Designing a nanobody against an HMA domain-containing protein

The target is an HMA domain-containing protein with this sequence: MTQLEVLYRYEQHPTEAAMLALGNAREVYGVRRIHIDKEWKTILVEYDATRLNKQVVSQLLRRAGVDLVEEMPLIPPQPPAETPATSAAPAAPAK

The starting nanobody, numbered sequentially along its chain: DVQLQASGGGSVQAGGSLRLSCVASQNDIFRGASGWYRQVPGSQRERVALIIGIYLDYAGSVEGRFTISRDNAKNSIYLQMNNLKPEDSAVYYCRAFFREVYWGQGTQVTVSS

Predicted complex (target, then binder):
Amino acid sequence: MTQLEVLYRYEQHPTEAAMLALGNAREVYGVRRIHIDKEWKTILVEYDATRLNKQVVSQLLRRAGVDLVEEMPLIPPQPPAETPATSAAPAAPAK
Amino acid sequence: DVQLQASGGGSVQAGGSLRLSCVASQNDIFRGASGWYRQVPGSQRERVALIIGIYLDYAGSVEGRFTISRDNAKNSIYLQMNNLKPEDSAVYYCRAFFREVYWGQGTQVTVSS
């Protein structure tokens, strides 16, 4: 299970229709959760990276009526210290 | 159940410095957007500082005097407040957004002239 998160900033507050359309966007295969903070005009999407990518996520949000301005970088998750090696799989190249 | 705990407030003479701290009880709380607000009784809370990744934004009245920072290893954000003025007196709150919105309880800052 590969879940990623992406954070966007938007400019105009979504209309009531856009908010309802975002409810429908949660049913898109691979979208897991959509979170909005109207105070800082940010939207966070949790998605299955084996099914979706950031380009598709941004298109889903724009189609729903969200006025996306830009993607905001997230701080990577902090791994636990002293965690035993869980696999030999190499990390993906740095993005 | 997740709480942000703000601390570091107190009384100081004008021109002095204070450092506020806000610690989260869980990891990941400060991965997204984080910031500090302040409120004087009878007024609306105002945003003082915001940090999102490398993006920083400060209220004009504090720019150049206040610095927000984040320490992921300690699950904390900070507000360094230098050259304090009486108008900086307020209750200061930390706020974070990652999946949900989290607020800290306030910490009082009082600057005497």

Every structure and outcome here is a computed prediction, and none has been measured.

Step 1. With I52L, the modelled interface deteriorates sharply. The binder's I52, in CDR2, rests against target M72, whereas the leucine variant has no reliable placement on the target. The two side chains are equally large and similarly hydrophobic, so the position of the branch may matter here. The starting nanobody remains the working design.

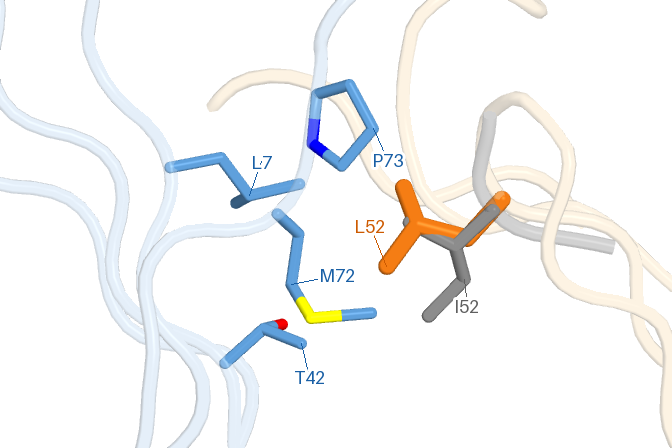
I52L is overlaid on the earlier pose, with the old side chain in gray, the new one in orange, and target L7, T42, M72 and P73 in blue. Only one of the repeated predictions is pictured each time, with dashes for its possible hydrogen bonds; some don't hold up in repeat predictions, and the text doesn't count them.

Step 2. F97M is predicted to be highly damaging. In the binder's CDR3, F97 lies across target H35, I36, D37, W40, T42 and L44, and with methionine the model cannot settle on a complex. A flexible chain probably covers this broad patch less well than a flat, rigid ring does. Phenylalanine stays.

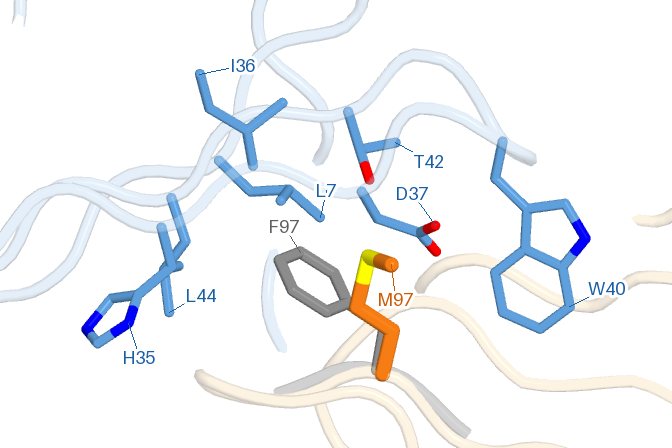
F97M is placed on the earlier pose among target L7, H35, I36, D37, W40, T42 and L44.

Step 3. S34A+R99F greatly reduces predicted binding. The binder's S34, in CDR1, only grazes target W40. Its R99, in CDR3, forms salt bridges with target E5 and E46, makes a backbone hydrogen bond with H35 and leans on L44. The variant has no dependable pose and is dropped. Losing the positive charge between the glutamates is the likelier cause, although neither substitution is tested alone.

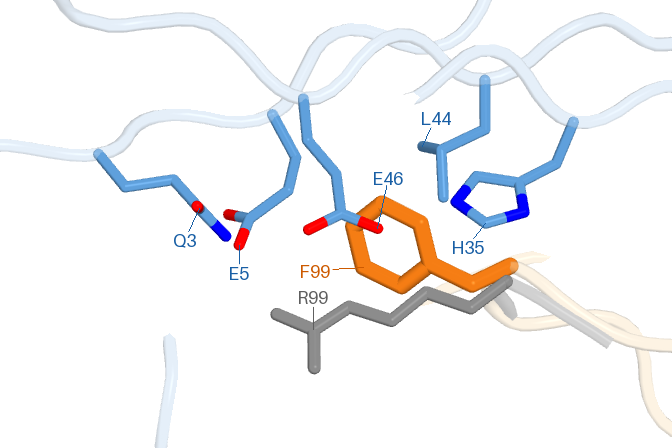
R99F is superimposed on the earlier pose near target Q3, E5, H35, L44 and E46.

Step 4. F98G is computed to be very unfavorable. The ring of the binder's F98, also in CDR3, sits against target E5, L44 and L74. Glycine leaves no side chain to fill that space and may loosen the loop as well. No convincing complex emerges, so F98 is kept.

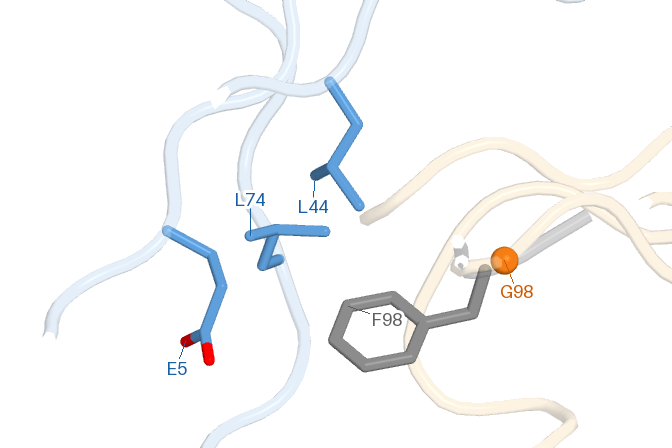
F98G is shown on the earlier pose beside target E5, L44 and L74.

Step 5. The substitution D57E improves the modelled interface. The binder's D57, in CDR2, makes no lasting contact with the target, while E57 forms a salt bridge with target R9. Glutamate carries the same charge one methylene farther from the backbone, which appears to supply the reach that aspartate lacks. E57 joins the working design.

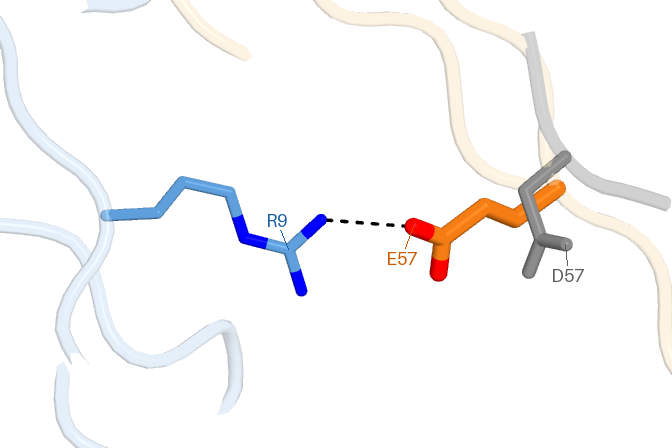
D57E is shown with target R9.

Step 6. Under R31N+R95I, predicted binding falls steeply. The binder's R31, in CDR1, forms a salt bridge with target E5, hydrogen-bonds to the backbone of I75 and lies along I75 and P77. Its R95, in CDR3, pairs with target D37 and touches E39 and W40. Both replacements are shorter and neutral, so neither can form those salt bridges, and either could explain why the variant lacks a reliable pose. Both arginines remain.

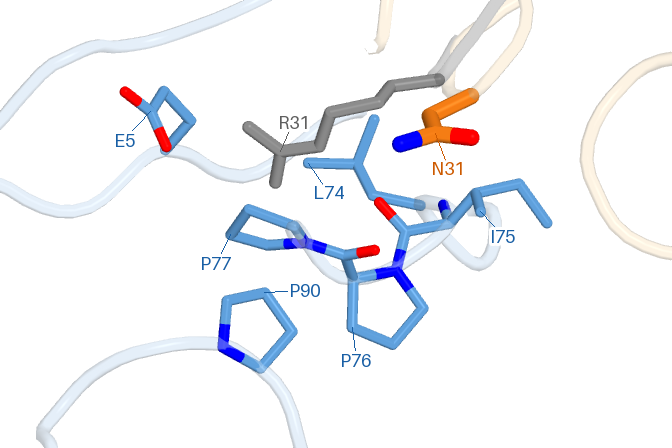
R31N is overlaid on the earlier pose with target E5, L74, I75, P76, P77 and P90.

Step 7. I52K+F97G is predicted to do severe damage. It puts a charge where the binder's I52 meets the nonpolar target M72, and it removes the F97 ring from the patch around target W40 and L44. The model finds no credible arrangement, and the pair is discarded. Each position has already proved sensitive to a gentler change, so both may contribute.

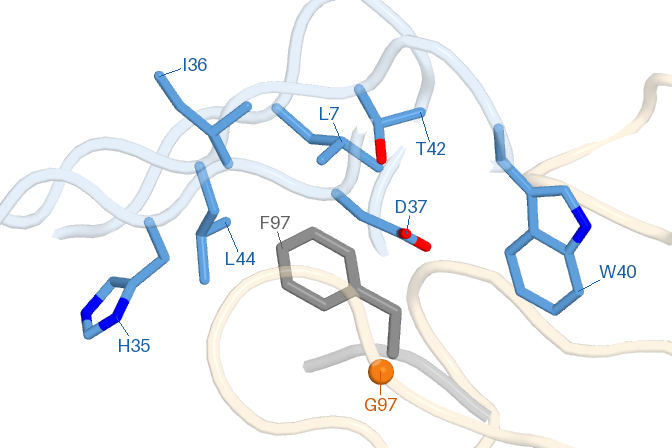
F97G is mapped onto the earlier pose among target L7, H35, I36, D37, W40, T42 and L44.

Step 8. For R31K+F97Y, the computed result is strongly unfavorable, even though both substitutions are conservative. Lysine keeps the charge that the binder's R31 offers to target E5, but has fewer ways to donate hydrogen bonds. Tyrosine keeps the ring of F97 but adds a hydroxyl, which may not fit against the target's strands. With no trustworthy pose and both changes made together, their effects cannot be separated. Neither is adopted.

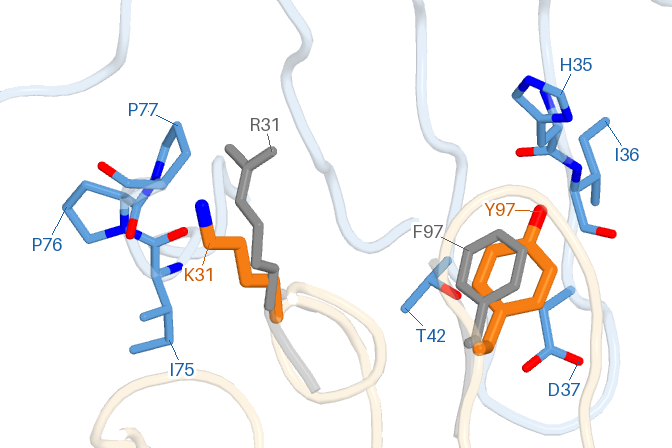
R31K+F97Y is set on the earlier pose with target H35, I36, D37, T42, I75, P76 and P77.

Step 9. The modelled interface deteriorates badly with A96L+R99N, and the working design is unchanged. The binder's A96, in CDR3, only brushes target W40, while asparagine at 99 lacks both the length and the charge that link R99 to target E5 and E46. The variant cannot be placed reliably. As in step 3, the loss of R99 is a plausible cause, though it again comes with a second substitution.

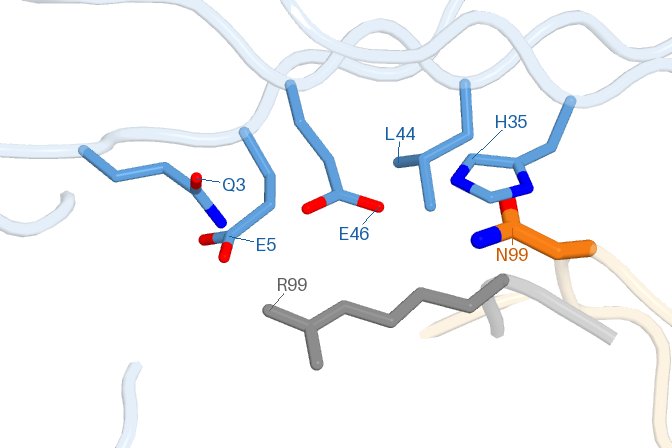
R99N appears on the earlier pose near target Q3, E5, H35, L44 and E46.

Step 10. A33R+R95I lowers predicted binding by a wide margin. The binder's small A33, in CDR1, fits against target W40, where an arginine may be too bulky. Isoleucine at 95 once more gives up the salt bridge to target D37. No clear pose results, so the added arginine evidently does not make up for the one removed, and both substitutions are set aside.

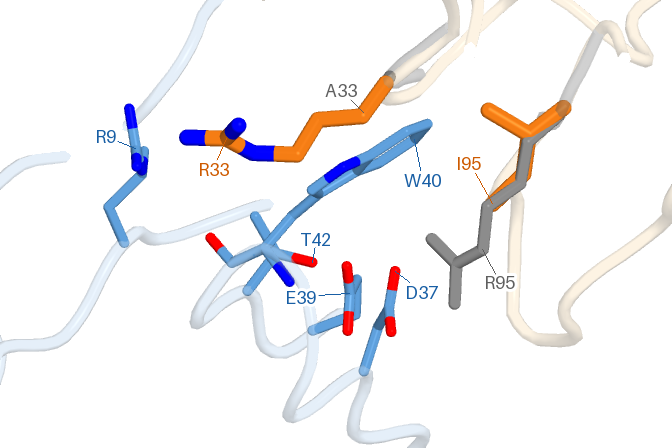
A33R+R95I is laid over the earlier pose with target R9, D37, E39, W40 and T42.

Step 11. F98L is computed to be unfavorable, though less so than the glycine of step 4. Where the binder's F98 reaches target E5, L44 and L74, leucine touches only L44. The neighboring R99 also stops lying against target E46. The order of phenylalanine, then leucine, then glycine suggests that this position benefits from a large hydrophobic surface. F98 is retained.

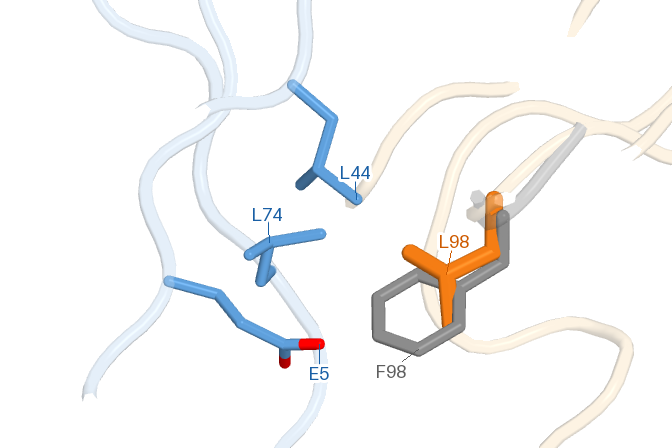
F98L is shown next to target E5, L44 and L74.

Step 12. With R31L+G32A, predicted binding is heavily reduced. Leucine cannot reproduce the salt bridge from the binder's R31 to target E5. Next door in CDR1, G32 only skims target L7 and L74, and even a methyl group there could alter the loop's shape. The variant has no well-defined pose to show which matters more, and it is not carried forward.

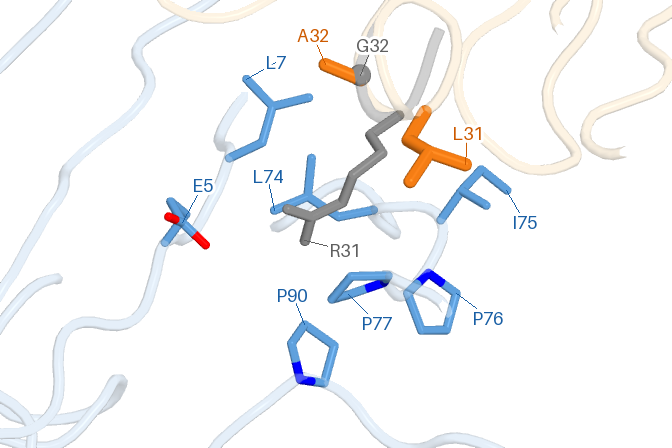
R31L+G32A is overlaid on the earlier pose with target E5, L7, L74, I75, P76, P77 and P90.

Step 13. The CDR2 pair G53M+Y55N is predicted to be very damaging. The binder's G53 lies at the edge of contact with target P73 and I75, and its Y55 rests on M72 and P73. Methionine may crowd the first site, while asparagine may be too short to cover the second. No reliable complex is predicted, and the working design stays as it is.

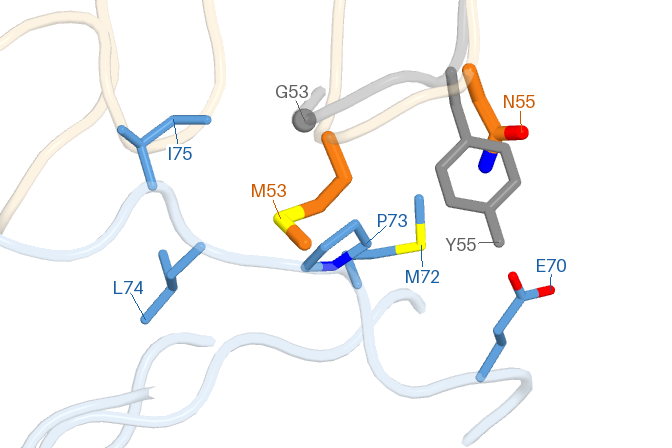
G53M+Y55N is placed on the earlier pose beside target E70, M72, P73, L74 and I75.

Step 14. Y55R+A96M is predicted to be advantageous. The binder's R55 gives up the tyrosine's contact with target P73, but stays against M72 and adds a salt bridge to E70. M96, like the alanine before it, only grazes target W40. Over in CDR1, the binder's N27 and F30 now meet target P77 and I75, respectively. Arginine's long stem and charged tip seem well suited to a methionine beside a glutamate, but neither substitution is isolated, so the gain belongs to the pair. Both enter the working design.

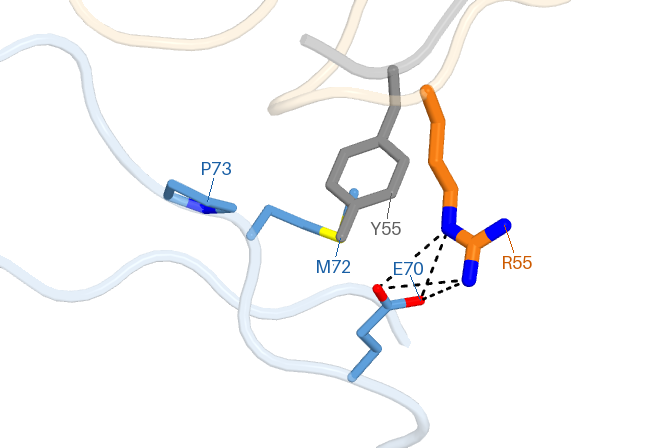
Y55R is shown with target E70, M72 and P73.

Step 15. R95K reduces predicted binding. The binder's K95 keeps the salt bridge to target D37 and the contact with W40, and it forms a salt bridge with E39, which R95 simply lies against. The binder's R55 and V101 also gain packing against target E70 and D37, respectively. These contacts do not explain the decline, though arginine's flat guanidinium group may suit the space beside W40 better. R95 stays.

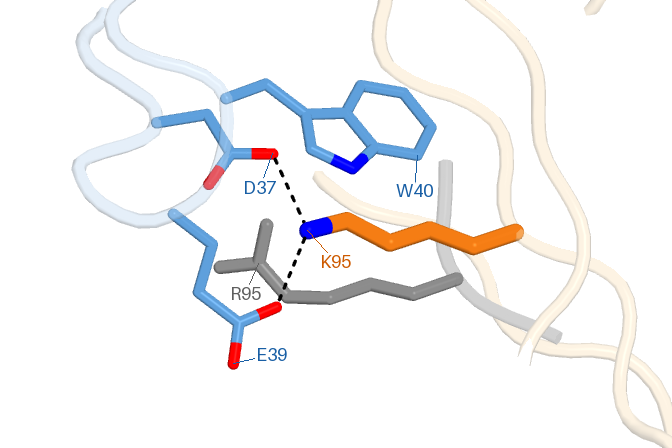
R95K is shown among target D37, E39 and W40.

Step 16. With G32Y, the modelled interface suffers a large deterioration. The binder's G32 hardly meets target L74, whereas the tyrosine hydrogen-bonds to E5 and presses against E5, L44 and L74. However, the binder's N27 loses its contact with target P77 and its hydrogen bond to the Q78 backbone, and F30 parts from I75. The ring seems to gain its own contacts by displacing the rest of CDR1. Glycine is kept.

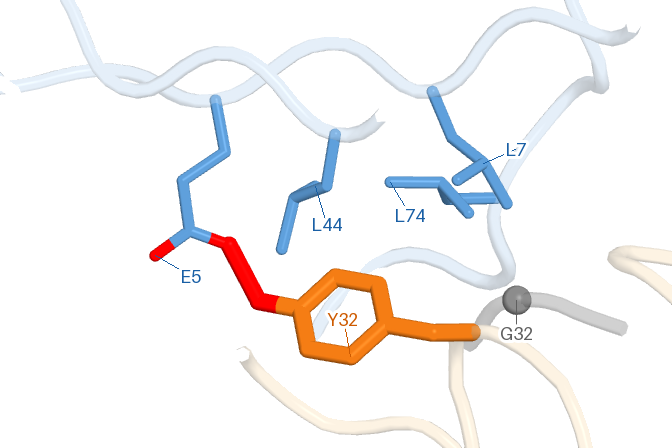
G32Y is shown with target E5, L7, L44 and L74.

Step 17. R31I is computed to be highly unfavorable. The binder's R31 pairs with target E5, hydrogen-bonds to the I75 backbone and rests on P77, while the isoleucine variant has no dependable pose. This single substitution shows that changing R31 can be enough to undo the modelled complex, plausibly because the position needs arginine's reach and polar tip. That reading also fits steps 6, 8 and 12. R31 remains.

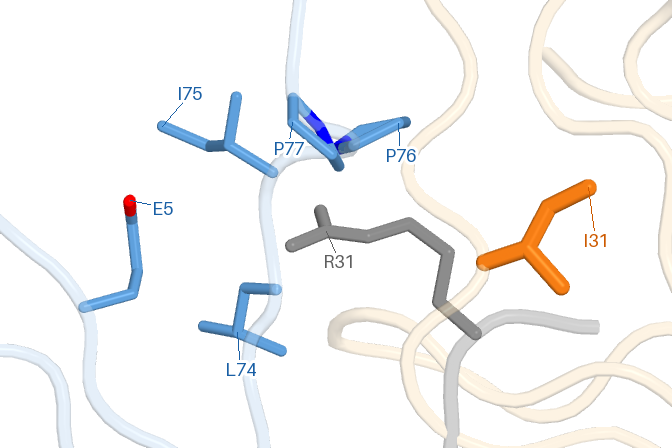
R31I is superimposed on the earlier pose with target E5, L74, I75, P76 and P77.

The best design overall comes from step 14 and carries Y55R+D57E+A96M. Its interface is modelled with confidence, and its predicted binding is much improved over the start.

Its sequence is: DVQLQASGGGSVQAGGSLRLSCVASQNDIFRGASGWYRQVPGSQRERVALIIGIRLEYAGSVEGRFTISRDNAKNSIYLQMNNLKPEDSAVYYCRMFFREVYWGQGTQVTVSS

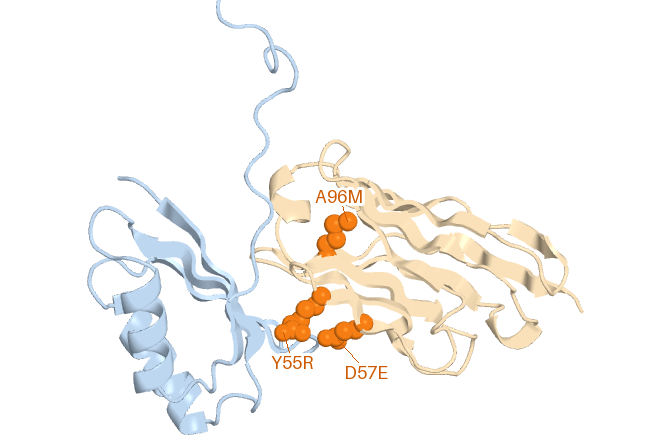
The whole final complex shows the target in pale blue, the binder in pale orange, and the side chains that differ from the start as orange spheres.

For this target, the predictions favor a binder with an aromatic center flanked by long, charged side chains. The binder's F97 and F98 cover the target surface running from W40 through L44 to L74, and phenylalanine is preferred at both. Around them, the binder's R31 meets target E5, R95 meets D37, and R99 meets E5 and E46. The evidence for arginine is direct at 31 and 95, while at 99 it comes only from paired substitutions.

In CDR2, the predictions favor isoleucine at 52 against target M72 and glutamate at 57 to reach target R9. They also favor arginine at 55, facing target E70, with the caveat that it is only tried alongside M96. The binder's A33, Y37 and L50 surround target W40, and its N27, F30, R70 and N72 hold the target loop from I75 to Q78, though none of these is varied alone.

The changes to avoid, by these predictions, are shrinking the central rings, replacing the arginines at 31, 95 and 99, and adding bulk at G32. Even close substitutes such as I52L and R95K are computed to be unfavorable, so shape appears to matter here as well as charge and hydrophobicity.